Biochemist: The target is the sporulation protein YqfC from Bacillota: MLSIDKNQVMIEHYRELTLVSETRIQVTMKSYRITIDGEQLHVLALGKDEILLEGSVQNLAFAYEK

The starting nanobody, numbered sequentially rather than by an antibody scheme, is: DVQLVESGGGLVQPGGSLRLSCVASGFTFSRSLMGWVRQAPGKGLEWVSYIVRLGSTKYADSVEGRFAISRDNAKNTLYLQMNRLKPEDTAVYYCAKEYVPPSYPDDAYNAIAGQGTQVTVSS

Here is the predicted structure of the unmutated complex.
């Protein structure tokens, strides 16, 4: 599940954090990948099952595996 | 420009300990995911560990339980405490900005900026 509120993004049930930069973050889920584009993106916290991000989100892309 | 200056390496016997330091400048260190990568002789860069802004950490399987990454945001400094060192830990260690595994080849080279610090574990 992905939740966005102002300058924070919560991603639950993630598998792997695969890219981190101030303009792009990529996260692999069980059957798809999330790409987050924006400005001043940072990983605030990383738990066993969840990622908390901060920053200004400009675009979200979802790529599903077949 | 991003600057990363590693220190604290040296020669140590198997089972010994070392603490590496990395002083950072040219970016907002306190907000960045920071980590360590290493390069053993004749090999490519291997991811070791990262730490996120609020202190969550991840480790490569080969070092989990032996190494501890930490940061001091007031000093713009990243640390790696290495315990129970093995000959296989012999490498040049580099501080890395915003590098996470698994990355494509050469992604780790884009994350480093320093000369690294040599760690040699030998009897």

Structural biologist: Every structure and every effect of a sequence change here comes from computational prediction, not measurement.

Biochemist: True or false: with Y50P and K58S, the nanobody is predicted to bind less well than the starting design.

Structural biologist: True, far less well. Binder Y50 and K58 flank the CDR2 loop and both rest against target L46, whereas the mutant has no reliable placement. Both replacements shorten side chains around that leucine, and proline may also distort the strand. The starting design remains the incumbent.

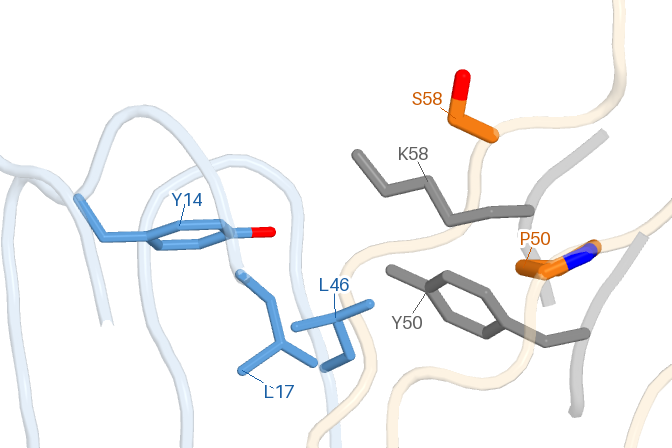
Y50P and K58S laid onto the earlier pose near target Y14, L17 and L46, with old side chains gray, new ones orange and target residues blue. Each close-up shows one of several predicted models, with close polar atoms joined by dashes; the discussion ignores those that don't recur across predictions.

Biochemist: In your opinion, do V52W and E98M push the predicted affinity up or down?

Structural biologist: Down, sharply. Binder V52 in CDR2 lies against target V43 and A45, while E98 in CDR3 touches target V20, close to the like-charged E22. The mutant cannot be docked with confidence. Tryptophan may be too bulky for the valine's place, but the two effects aren't separated.

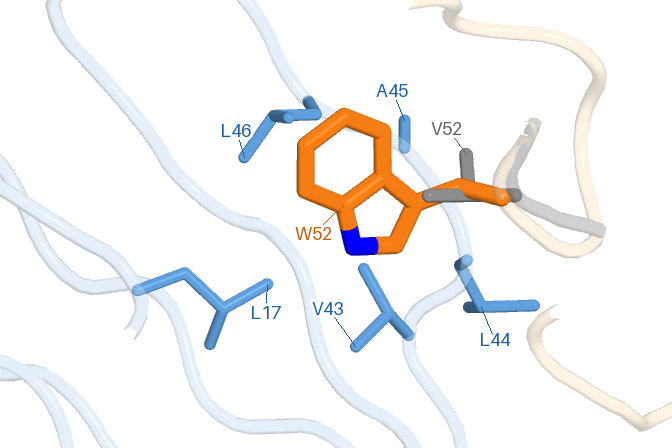
V52W laid onto the earlier pose beside target V43, L44, A45 and L46.

Biochemist: Do L54E and S56G compromise modelled recognition of the target?

Structural biologist: No, it is about the same, so the incumbent stays. The binder's new glutamate in CDR2 keeps the backbone hydrogen bond and packing with target L44, and also reaches A45. Bonds between backbones need no particular side chain, which may explain the tolerance. Glycine gives up the serine's hydrogen bond to the backbone of target L46 and only grazes that residue.

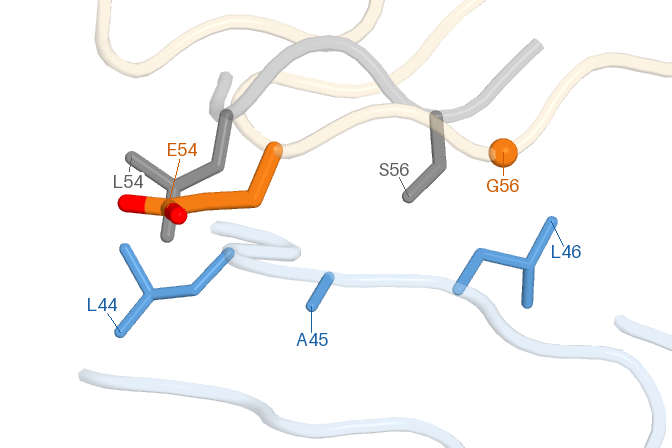
L54E and S56G beside target L44, A45 and L46.

Biochemist: Is the S56Q and E98L mutant a predicted improvement over the incumbent?

Structural biologist: No, it's a large step backward. Binder S56 hydrogen bonds to target L46 and binder E98 leans on target V20, but no dependable complex emerges once they are replaced. Removing the negative charge near target E22 looks attractive, yet brings no net benefit in this pair.

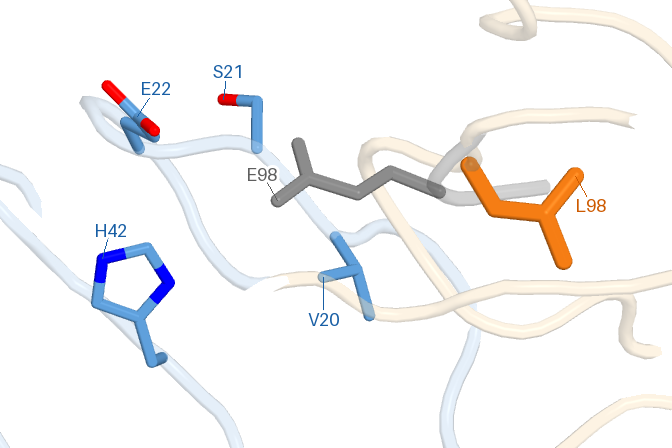
E98L laid onto the earlier pose near target V20, S21, E22 and H42.

Biochemist: Would the nanobody be expected to bind better or worse after V52N and E98M?

Structural biologist: Much worse, apparently, and its position becomes uncertain. Asparagine puts a polar amide where valine meets the nonpolar target V43 and A45, plausibly a poor match. However, every mutant lacking binder E98 has fared badly, always alongside a second replacement, so that loss is also suspect.

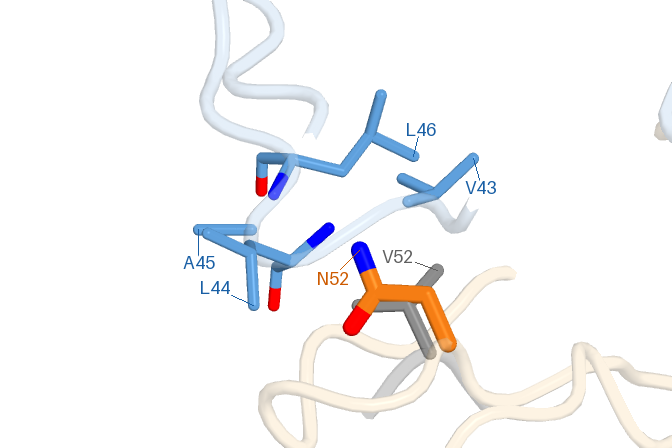
V52N laid onto the earlier pose beside target V43, L44, A45 and L46.

Biochemist: Does the Y50E and V52L mutant show enhanced predicted affinity over the incumbent?

Structural biologist: No, diminished, with no trustworthy arrangement to inspect. Glutamate puts a charge in place of the ring against target L46, and leucine changes the shape facing target V43 and A45. Either could disturb the fit to this hydrophobic strand.

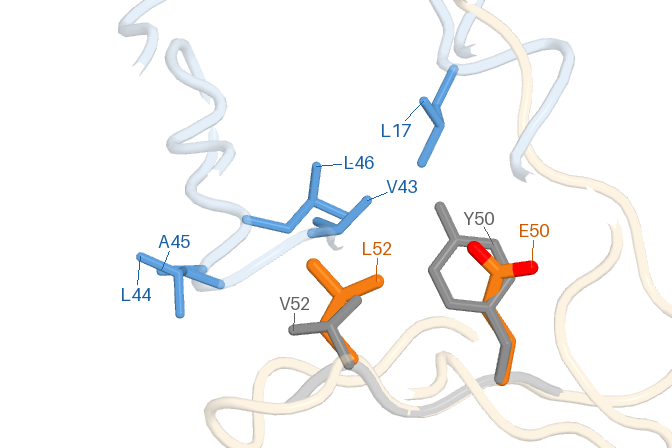
Y50E and V52L laid onto the earlier pose near target L17, V43, A45 and L46.

Biochemist: True or false: with S32Y and S56G, the nanobody is no longer expected to bind as well as the incumbent.

Structural biologist: False; it is predicted to bind better, and both replacements are carried forward. In CDR1, binder S32 only brushes target H42, whereas tyrosine lies against H42 and E22 and hydrogen bonds to the latter. Glycine again loses the bond to target L46. The ring's longer reach is the likelier source of the gain, though it isn't tested alone.

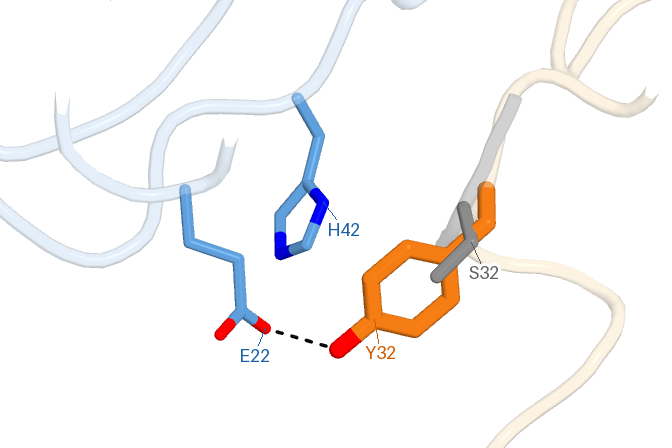
S32Y beside target E22 and H42.

Biochemist: I'd welcome your view on whether S103K and Y109H move the computed affinity up or down.

Structural biologist: Up, and this mutant becomes the incumbent. Both positions are in CDR3. Binder S103 scarcely reaches target T18, while the longer lysine settles against it. Binder Y109 has no stable contact, and histidine there just skims target L19. The added packing may help, but the credit belongs to the pair.

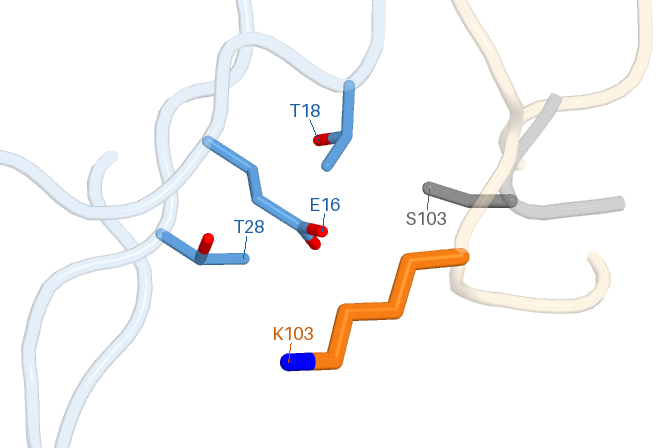
S103K near target E16, T18 and T28.

Biochemist: Do Y32G and Y104R compromise predicted recognition?

Structural biologist: Yes, severely. Glycine loses the tyrosine's contacts with target E22 and H42. Binder Y104 in CDR3 lies along target R33 and hydrogen bonds to target E65; arginine forms a salt bridge with E65 but brings like charge to R33. Elsewhere, binder D107 gains a salt bridge to R33, while packing on target V20 and S21 is lost. The new ion pairs apparently fail to compensate.

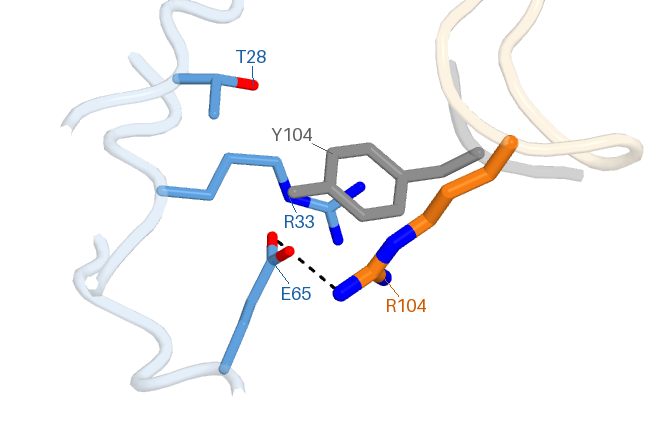
Y104R near target T28, R33 and E65.

Biochemist: Is the R53L and L54Y mutant an improvement over the incumbent in modelled binding?

Structural biologist: No, it's a major setback. At binder position 53, leucine packs against target V43 as well as L44 but loses the salt bridge to target E54, which binder R31 picks up. The new tyrosine keeps its predecessor's backbone bond and packing with target L44. These modest changes don't explain so large a drop.

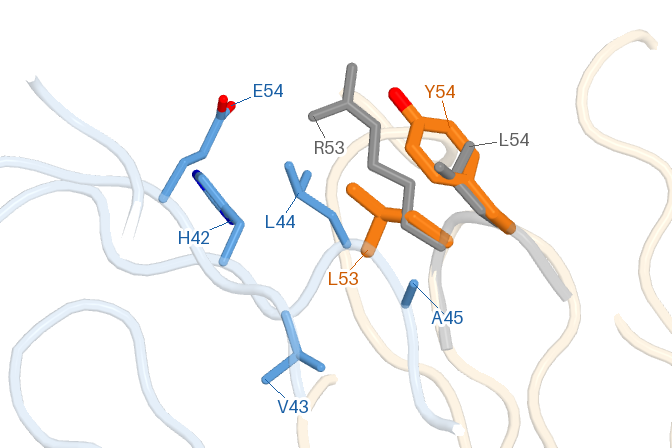
R53L and L54Y near target V43, L44 and E54.

Biochemist: Would predicted binding be better or worse after V100M and K103Q?

Structural biologist: Far worse. Binder V100 in CDR3 nestles against target L17, T18, L19 and V20, whereas methionine keeps only L19. Glutamine loses the lysine's hold on target T18. The whole nanobody shifts, making new contacts at target V20 and E22 while binder K58 leaves target Y14 and L46. Compact valine may fit this strand better than a long, flexible chain.

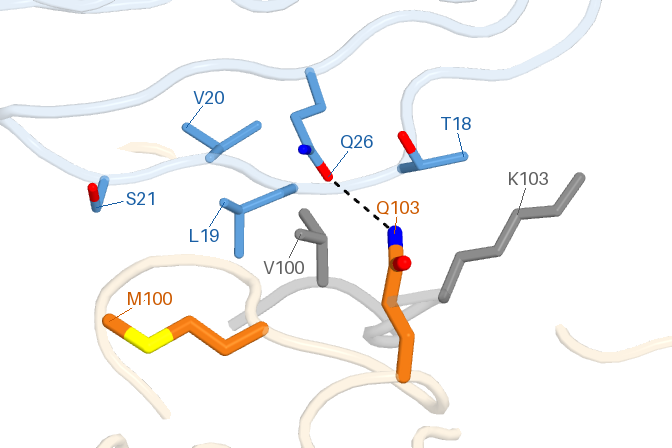
V100M and K103Q near target T18, L19 and V20, with the old binder laid onto the new pose.

Biochemist: Does the R31G and G56V mutant show enhanced computed affinity?

Structural biologist: No, greatly diminished, and no convincing binding mode appears. In the incumbent, binder R31 makes a backbone hydrogen bond to target H42, and binder G56 lightly touches target L46. Glycine might loosen CDR1, or valine might strain the CDR2 turn, but both ideas are conjecture.

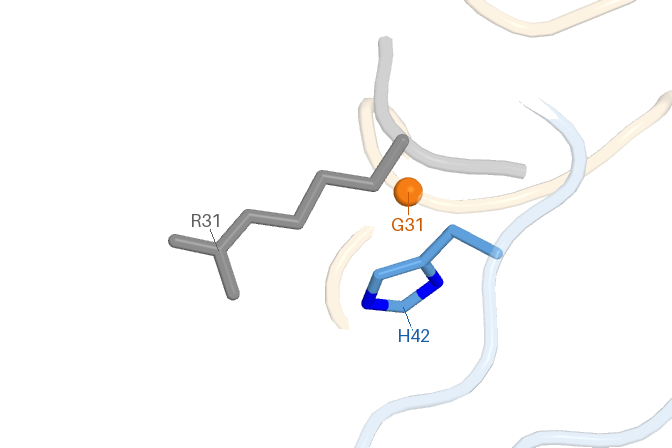
R31G beside target H42.

Biochemist: True or false: with L33I and D107E, predicted binding falls short of the incumbent's.

Structural biologist: True, by a wide margin. Binder L33 in CDR1 only grazes target L17 and V20, and binder D107 in CDR3 sits at the fringe of target T18, L19 and Q26. Both replacements are conservative, yet the mutant cannot be placed reliably. Such light contacts don't account for that.

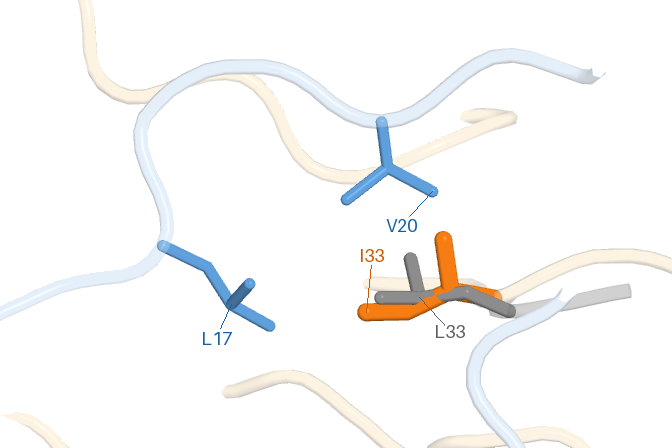
L33I near target L17 and V20.

Biochemist: Which way do you think Y32Q and Y50E push the expected affinity?

Structural biologist: Steeply down. Binder Y32 covers target E22 and H42, and binder Y50 meets target L17 and L46; without them, the complex is poorly defined. Flexible polar side chains probably cannot supply the rings' broad surfaces, and glutamate is an unlikely partner for leucines.

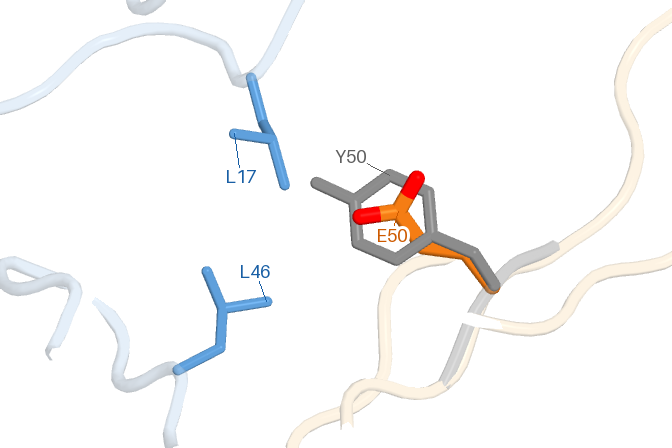
Y50E laid onto the earlier pose beside target L17 and L46.

Biochemist: Do F29I and R53V compromise modelled recognition?

Structural biologist: No, it improves, and both join the incumbent. Valine forfeits the arginine's salt bridge to target E54, but keeps L44 and adds packing and a backbone hydrogen bond with target V43. Its branched shape favors strand geometry, which might explain why leucine there lacked that bond. Binder V52 also gains target L44, while binder Y32 loses its hydrogen bond and K58 leaves target Y14. Position 29 in CDR1 makes no lasting contact either way, though it could act indirectly.

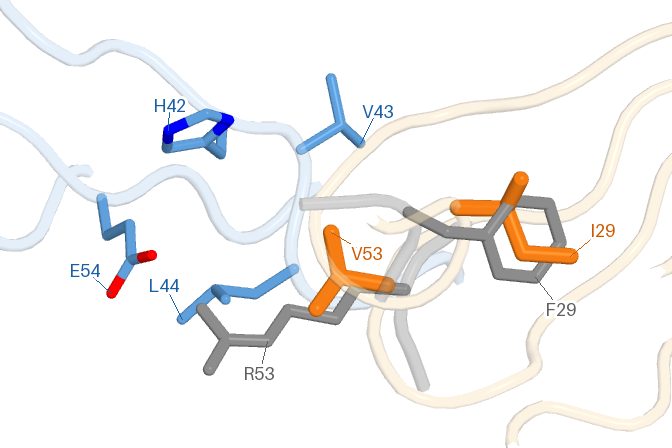
F29I and R53V with target H42, V43, L44 and E54.

Biochemist: Is the R31L and Y32R mutant predicted to improve on the incumbent?

Structural biologist: No, it falls far behind. Leucine loses the backbone hydrogen bond to target H42 and hardly touches it. Arginine exchanges the tyrosine's packing on target E22 and H42 for a salt bridge with E22. Binder V52 and E98 also lose target L44 and S21, respectively. Charge pairing seems a poor substitute for close fit here.

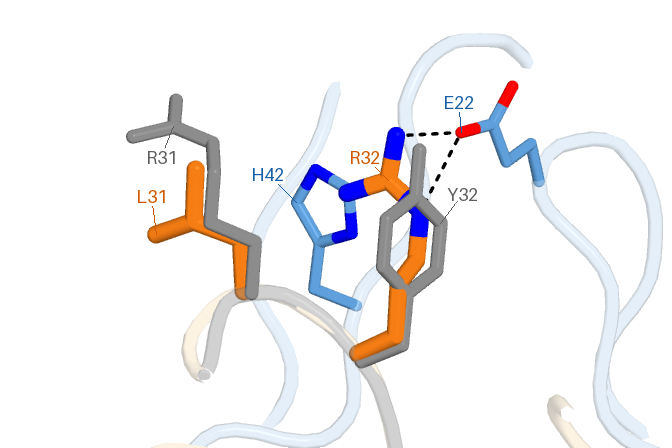
R31L and Y32R beside target E22 and H42.

Biochemist: Does the Y32F and V100I mutant show enhanced predicted affinity?

Structural biologist: No, much diminished. Phenylalanine still meets target E22 and H42, and isoleucine still spans target L17 through V20. Elsewhere, binder V52 loses target L44 and binder Y104 loses target R33. The missing hydroxyl or the extra carbon may disturb the seating, but the local contacts don't explain the size of the loss.

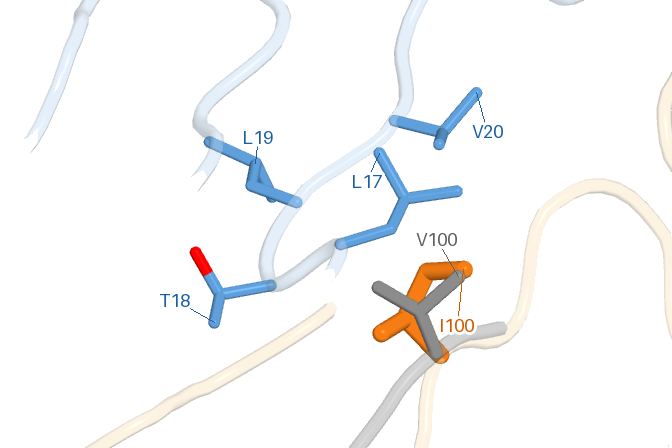
V100I beside target L17, T18, L19 and V20.

Biochemist: Which design comes out best overall?

Structural biologist: The one carrying F29I, S32Y, R53V, S56G, S103K and Y109H. It is predicted to bind far better than the start, with moderate confidence in its interface. Its sequence is: DVQLVESGGGLVQPGGSLRLSCVASGFTISRYLMGWVRQAPGKGLEWVSYIVVLGGTKYADSVEGRFAISRDNAKNTLYLQMNRLKPEDTAVYYCAKEYVPPKYPDDAHNAIAGQGTQVTVSS

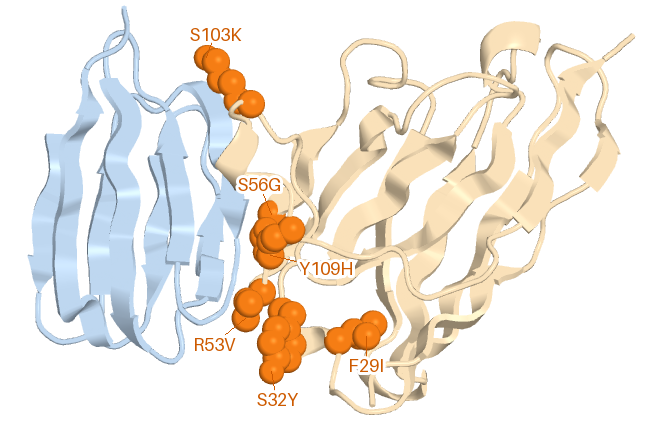
The whole final complex, with the target pale blue, the binder pale orange and side chains that differ from the start as orange spheres.

Biochemist: So what does this target want from a binder?

Structural biologist: The predictions favor a close fit along two largely hydrophobic strands. On target V43 to L46, that means compact valines at binder 52 and 53, backbone hydrogen bonds from 53 and 54, and Y50 and K58 against L46. On target L17 to S21, it means binder V100 and E98, with a long side chain such as K103 reaching T18.

Around that core, they favor tyrosines at binder 32, against target E22 and H42, and at 104, against target R33 and E65, along with the backbone bond from binder R31 to H42. The final model adds salt bridges from binder K103 to target E16 and from binder D106 to target R33.

They disfavor mutants that remove those tyrosines, enlarge V52 or V100, put polar groups against the hydrophobic strand, or replace E98 or R31. Even conservative changes can accompany large losses, and a new salt bridge is no assurance of a gain. Because the replacements come in pairs, each preference at a single position remains an inference.